Q: The starting design is an antibody Fv against a bacterial sporulation initiation factor Spo0A C-terminal domain-containing protein.

Target: MDKQTNIALRKTLDQIGASHSLKGYTYTIRAIEKCLDDRDALRCVMKEIYAKIAEENGTTASKVERNIRNLIEVTWINGNVNAINEIFGYTVSTKKGKPTNSEFIAVITDFVSLHGQEIESDSYKWRE

Starting design: VH: QVQLVQSGAEVKKPGASVKVSCKASGYSFTSLHFHWVRQAPGQGLEWMGRIFPAIDTTKYAPRLQDRVTMTRDTSTSTVYMELSSLRSEDTAVYYCASQNKTSFYWGQGTTVTVSS VL: DVVMTQSPLSLPVTLGQPASISCKSSQSLDKLLGFTSLNWFQQRPGQSPRRLIYQASNRDPGVPDRFSGSGSGTDFTLKISRVEAEDVGVYYCLQIGQDSDLFGQGTRLEIK

The predicted pose of the binder on its target:
Amino acid sequence: MDKQTNIALRKTLDQIGASHSLKGYTYTIRAIEKCLDDRDALRCVMKEIYAKIAEENGTTASKVERNIRNLIEVTWINGNVNAINEIFGYTVSTKKGKPTNSEFIAVITDFVSLHGQEIESDSYKWRE
Amino acid sequence: QVQLVQSGAEVKKPGASVKVSCKASGYSFTSLHFHWVRQAPGQGLEWMGRIFPAIDTTKYAPRLQDRVTMTRDTSTSTVYMELSSLRSEDTAVYYCASQNKTSFYWGQGTTVTVSS
Amino acid sequence: DVVMTQSPLSLPVTLGQPASISCKSSQSLDKLLGFTSLNWFQQRPGQSPRRLIYQASNRDPGVPDRFSGSGSGTDFTLKISRVEAEDVGVYYCLQIGQDSDLFGQGTRLEIK
Repeated sequence: MDKQTNIALRKTLDQIGASHSLKGYTYTIRAIEKCLDDRDALRCVMKEIYAKIAEENGTTASKVERNIRNLIEVTWINGNVNAINEIFGYTVSTKKGKPTNSEFIAVITDFVSLHGQEIESDSYKWRE
Repeated sequence: QVQLVQSGAEVKKPGASVKVSCKASGYSFTSLHFHWVRQAPGQGLEWMGRIFPAIDTTKYAPRLQDRVTMTRDTSTSTVYMELSSLRSEDTAVYYCASQNKTSFYWGQGTTVTVSS
Repeated sequence: DVVMTQSPLSLPVTLGQPASISCKSSQSLDKLLGFTSLNWFQQRPGQSPRRLIYQASNRDPGVPDRFSGSGSGTDFTLKISRVEAEDVGVYYCLQIGQDSDLFGQGTRLEIK
């Protein structure tokens, strides 16, 4: 994952209110890196991603999955609802409408890849 | 730089389907977003949808979402647009366009004629 | 849901004179993330479109500096400081967003 996309990803997670204190923050970044670092169309297979992240961090795939899910839940409860709606759409609910891990990762990946230059730009209001 | 080469012109009857291909070269295929845009004779540009091949995500124009499907084949660096249940008003030049972080490139266009 | 409206739809201009094209959206394009996803495209007769401006005001590589974009919120403008014969064609604004991507109707620029 290139530097511009990494900066855009971190800014986006921060803007929706994802907490740096949760292990799911780092795991989400690694998951997105693995989705983008794939020459195979099926690279973004969640079971394989969890297994690889777990190996890198001395943990289990189940714990990786749970930590990402917890990050999403905490973000939907405590995060910036306006930023969440802007990225994920107006049907977002803090308890009923939160995405799955796969949906969260896919939407964020697409958003930062499509808008990476604009997000990183100096004209960006909330440049980190 | 990115080059986009589209499949050739097609003549179809109402009710049929058409599948247009767009082969990309000169950049990492999975780093590009691809748009499909059509232009009816004498008319403006109409956005049909986009696909991000890296994670196989698509977004379609609401007017077309029931009839359009966009797919990709990473082994051939090719994206496809299929439009079903064709009508005479679907007669247009169909463009693929690709977007990376800094640039926006267009294919040569594919003429699709729908006539009885 | 967003509607992009261009004016004028036809723009005859004397060679060497300035030209100005307006694009208005039904909803603000200024997002909480602080960027504007408004683009301008040029389509010369018989050719595929070419992007001129991205993010409302940034020129694509190779675009002459007589082209400039400005605006924010709902109102955007493309200006050509001195129209040349090669500028004949149709100009489109495009909004790229999360809900959908939408073109304006186009503005046909002609030399009178």

With each chain numbered sequentially, how does it sit?

A: Heavy-chain His33, Phe52, Ile55 and Thr57 gather around Asp110 on a target helix, and heavy-chain Lys101 pairs with target Asp2. The light chain reaches target Glu86, Phe111, Leu114 and Glu118. These structures and all binding effects, however plausible, are predictions rather than measurements.

Q: Is weaker binding predicted with aspartate and valine in place of heavy-chain His33 and Ala54, plus proline and leucine in place of light-chain Lys31 and Ile96?

A: Yes, far weaker binding is predicted. Heavy-chain His33 hydrogen-bonds to target Asp110, which aspartate might repel. The mutant has no reliable pose, however, and any of its mutations could contribute.

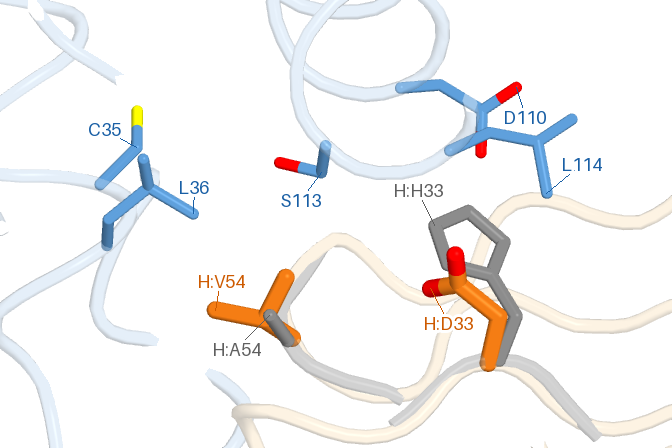
Heavy-chain Asp33 and Val54 overlaid on the earlier pose near target Asp110 and Cys35, with old side chains gray, new ones orange and target residues blue. Throughout, dashed lines are the polar contacts of just the one model drawn; some don't hold up in repeat predictions, and the text doesn't count them.

Q: Does valine in place of both heavy-chain Ile55 and Thr57 sacrifice predicted binding strength?

A: No, predicted strength improves greatly, and this becomes the working design. In CDR-H2, Val55 keeps target Cys35, Ala106 and Thr109 while releasing Cys44 and Asp110. Val57 trades a hydrogen bond to target Asp110 for packing against it and Ala106. Compact nonpolar side chains seem to suit this patch.

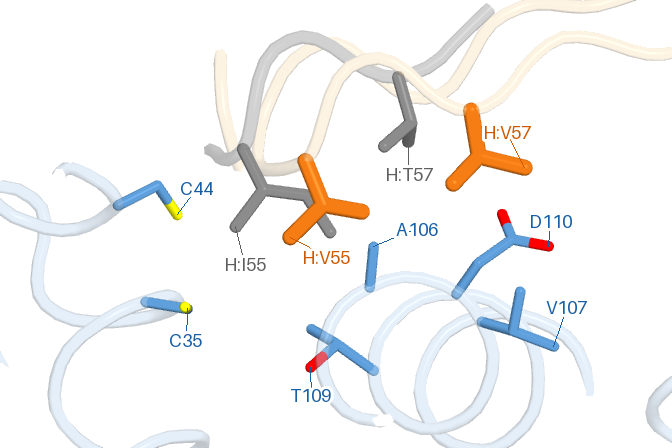
Heavy-chain Val55 and Val57 with target Cys35, Ala106 and Asp110.

Q: Tell me whether threonine and isoleucine in place of heavy-chain Val55 and Val57 gain or lose modelled affinity.

A: They lose much predicted affinity. Thr55 gives up target Cys35, while Ile57 adds target Val107. Polarity at the first position or bulk at the second may spoil the fit.

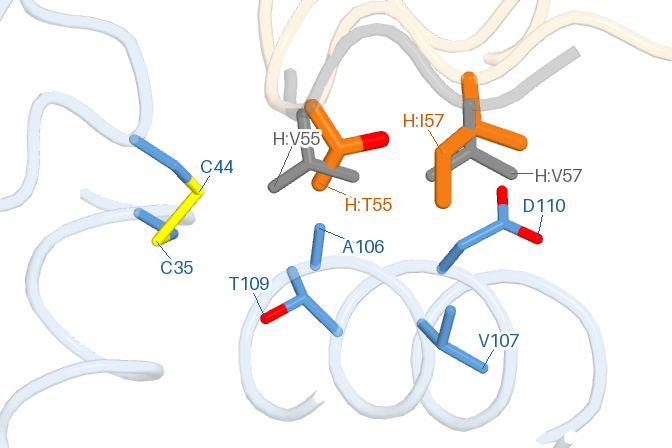
Heavy-chain Thr55 and Ile57 with target Cys35, Ala106 and Val107.

Q: Could alanine, leucine and glutamine in place of heavy-chain His33, Val55 and Lys101, with histidine in place of light-chain Gln55, weaken the interaction?

A: Yes, severe weakening is predicted. No dependable pose emerges. The original residues all touch the target, and removing the histidine that bonds to target Asp110 and the charge that pairs with Asp2 plausibly contributes.

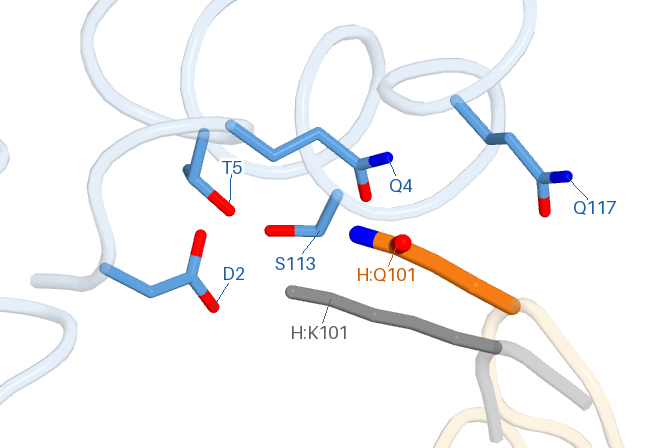
Heavy-chain Gln101 overlaid on the earlier pose near target Asp2.

Q: Is weaker binding expected with glutamate and arginine in place of heavy-chain Thr30 and Ser31?

A: No, comparable binding is expected, and the working design stays. In CDR-H1, Glu30 loses threonine's hydrogen bond to target Asp38. Arg31 bonds to the backbone of target Leu36, whereas serine only grazes Asp38, so the effects may cancel.

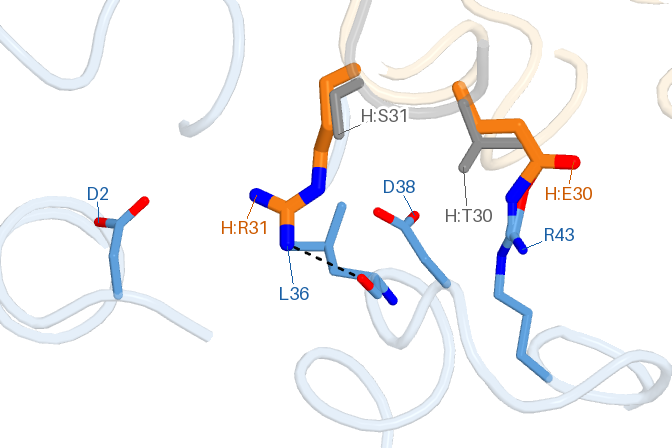
Heavy-chain Glu30 and Arg31 with target Leu36 and Asp38.

Q: Do aspartate and glutamate in place of light-chain Gly34 and Gln55 sacrifice computed strength?

A: Yes, a large loss is predicted. Asp34 meets target Lys125, where glycine makes only glancing contacts. Gln55 in CDR-L2 rests against target Glu118, so glutamate there brings like charges together, a likely penalty.

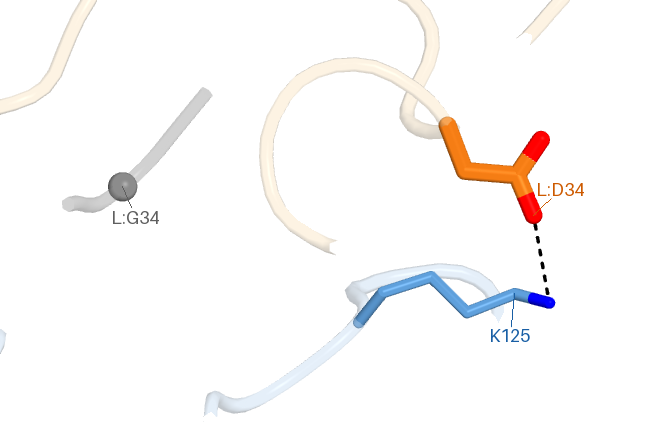
Light-chain Asp34 near target Lys125, with the old binder overlaid on the new pose.

Q: Is modelled affinity gained or lost with tyrosine and tryptophan in place of heavy-chain His33 and Gln99, plus tyrosine and lysine in place of light-chain Thr36 and Gln98?

A: Predicted affinity falls sharply. The mutations replace hydrogen-bond partners of target Asp110, Glu118 and the Ile87 backbone. Larger side chains may crowd the interface, but their placement is uncertain.

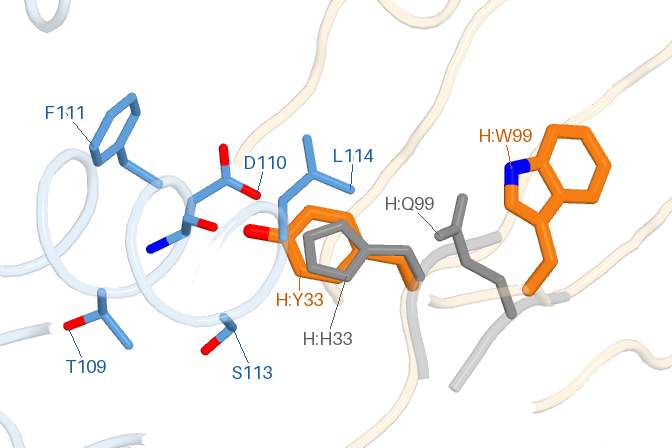
Heavy-chain Tyr33 and Trp99 overlaid on the earlier pose near target Asp110 and Leu114.

Q: Could asparagine and glycine in place of heavy-chain Ser28 and Lys101 weaken the interaction?

A: Yes, it is expected to weaken greatly. Glycine removes the CDR-H3 salt bridge to target Asp2. Asn28 touches target Asp38 without serine's hydrogen bond, and heavy-chain Thr30 loses its bond there too. Either acidic site could account for the drop.

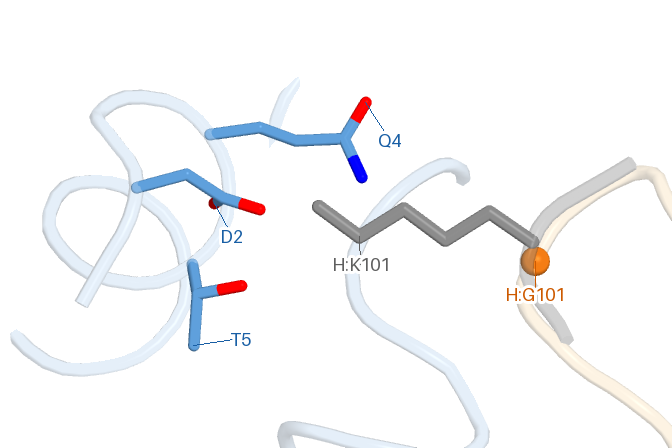
Heavy-chain Gly101 with target Asp2 and Thr5.

Q: Is weaker binding predicted with asparagine, phenylalanine, proline and leucine in place of light-chain Asp30, Leu32, Gln98 and Asp99?

A: No, better binding is predicted, and all four join the working design. Of the old residues, only Gln98 engages steadily, through target Phe111 and the Ile87 backbone. Now, in CDR-L3, Pro98 lies against target Glu86 and Phe111, and Leu99 against target Phe88 and Gly89. In CDR-L1, Asn30 brushes target Glu86, Phe32 covers it and Asn82, and the backbone of light-chain residues 31 to 33 hydrogen-bonds to that glutamate. Added packing and less negative charge may both help.

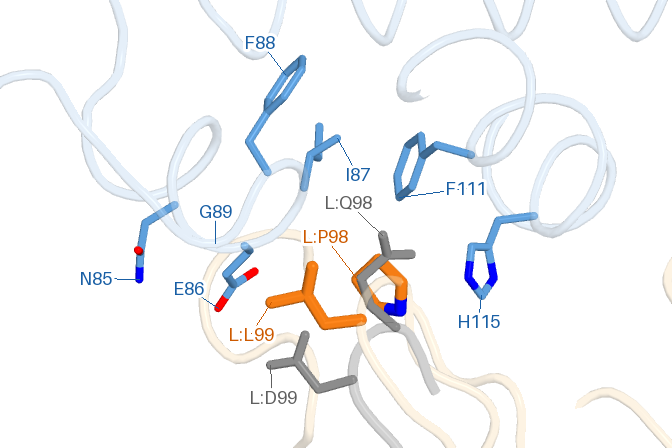
Light-chain Pro98 and Leu99 with target Glu86, Phe88 and Phe111.

Q: Does valine in place of heavy-chain Phe52, with histidine in place of light-chain Phe35, sacrifice predicted strength?

A: Yes, computed strength drops steeply. Phe52 spans target Thr109, Asp110 and Ser113, while Phe35 nestles among target Phe111, His115, Glu118 and Tyr124. Smaller or more polar replacements probably cannot match that packing, though no trustworthy pose shows it.

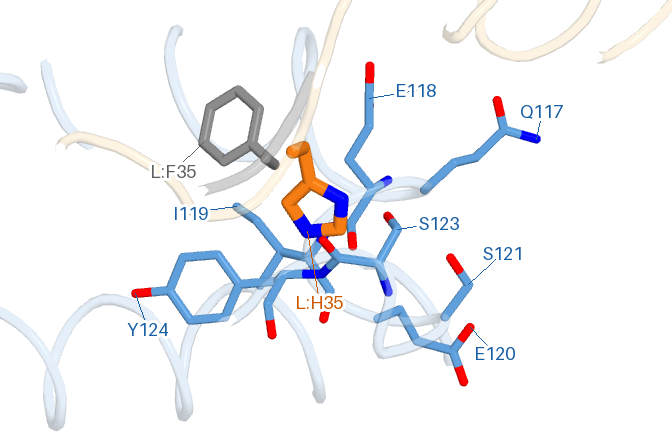
Light-chain His35 overlaid on the earlier pose near target Glu118 and Tyr124.

Q: Tell me whether phenylalanine in place of heavy-chain Gln99, with valine in place of light-chain Asn30, gains or loses modelled affinity.

A: It loses predicted affinity. Phe99 meets target Leu114 more fully than glutamine does, and Val30 skims target Glu86 just as asparagine does. These contacts do not explain the loss.

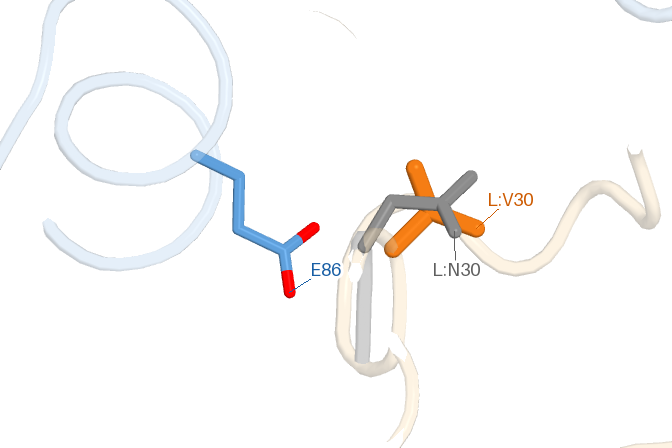
Light-chain Val30 with target Glu86.

Q: Could isoleucine in place of heavy-chain Phe52, with proline in place of light-chain Phe32, weaken the interaction?

A: Yes, modelled binding is far weaker, with no settled pose. Aromatic packing disappears beside target Asp110 and Asn82. Proline also lacks an amide hydrogen, which could break the backbone bond to target Glu86.

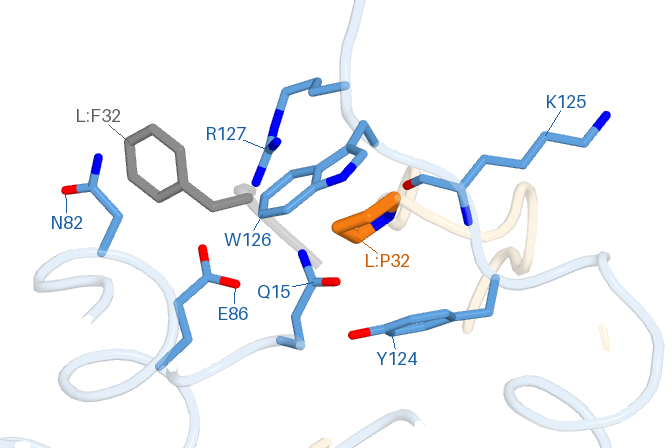
Light-chain Pro32 overlaid on the earlier pose near target Asn82 and Glu86.

Q: Is weaker binding expected with asparagine in place of heavy-chain Thr30 and serine in place of light-chain Asp101?

A: No, better binding is expected, and both are carried forward. Threonine only grazes target Asp38, whereas asparagine packs against target Arg43 and hydrogen-bonds to it. Heavy-chain Arg50 gains a salt bridge to target Asp110, and heavy-chain His33 shifts its hydrogen bond from there to target Ser113. Neither residue at light-chain 101 makes steady contact, though shedding charge might help indirectly.

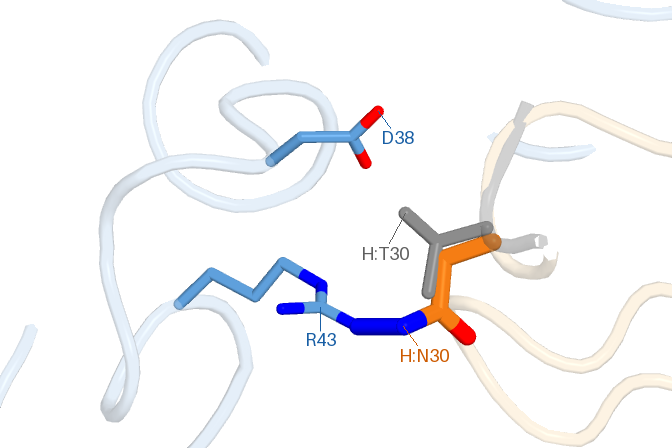
Heavy-chain Asn30 with target Asp38 and Arg43.

Q: Does proline in place of both heavy-chain Val55 and light-chain Ser37 sacrifice computed strength?

A: Yes, predicted strength falls. Pro55 loses target Cys35, and Pro37 cannot make serine's hydrogen bond to target Glu118. New hydrogen bonds elsewhere apparently fail to compensate.

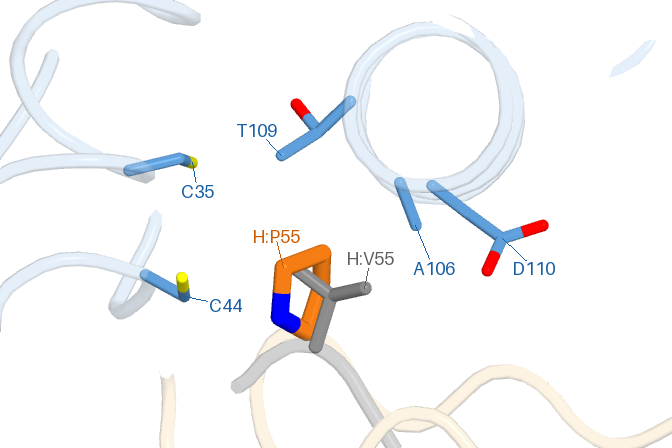
Heavy-chain Pro55 with target Cys35, Cys44 and Ala106.

Q: Which design comes out best?

A: The one carrying heavy-chain Asn30, Val55 and Val57 with light-chain Asn30, Phe32, Pro98, Leu99 and Ser101. It is predicted to bind far better than the start, with a confidently modelled interface.

Final design: VH: QVQLVQSGAEVKKPGASVKVSCKASGYSFNSLHFHWVRQAPGQGLEWMGRIFPAVDVTKYAPRLQDRVTMTRDTSTSTVYMELSSLRSEDTAVYYCASQNKTSFYWGQGTTVTVSS VL: DVVMTQSPLSLPVTLGQPASISCKSSQSLNKFLGFTSLNWFQQRPGQSPRRLIYQASNRDPGVPDRFSGSGSGTDFTLKISRVEAEDVGVYYCLQIGPLSSLFGQGTRLEIK

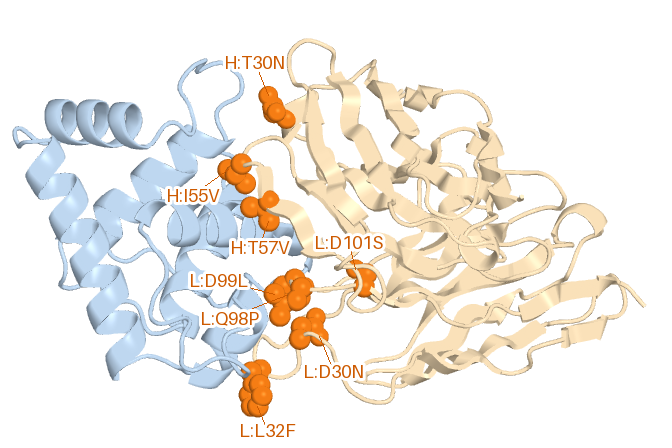
The final complex, target pale blue and binder pale orange, with side chains that differ from the start as orange spheres.

Q: What does this target want from a binder?

A: The mutations come in groups, so individual roles are inferred. Along the target helix from Ala106 to Glu118, the predictions favor compact valines at heavy-chain 55 and 57, histidine at heavy-chain 33, and phenylalanines at heavy-chain 52 and light-chain 35. Around target Glu86 and Phe88, they favor nonpolar light-chain Phe32, Pro98 and Leu99, with the CDR-L1 backbone free to hydrogen-bond.

They also favor partners for the target's charges: heavy-chain Lys101 and Arg50 for target Asp2 and Asp110, heavy-chain Ser28 and Asn30 for target Asp38 and Arg43, and light-chain Ser37 for target Glu118. They disfavor acids facing target Asp110 or Glu118, replacing the interface phenylalanines, and proline where it would cost a CDR-L1 hydrogen bond.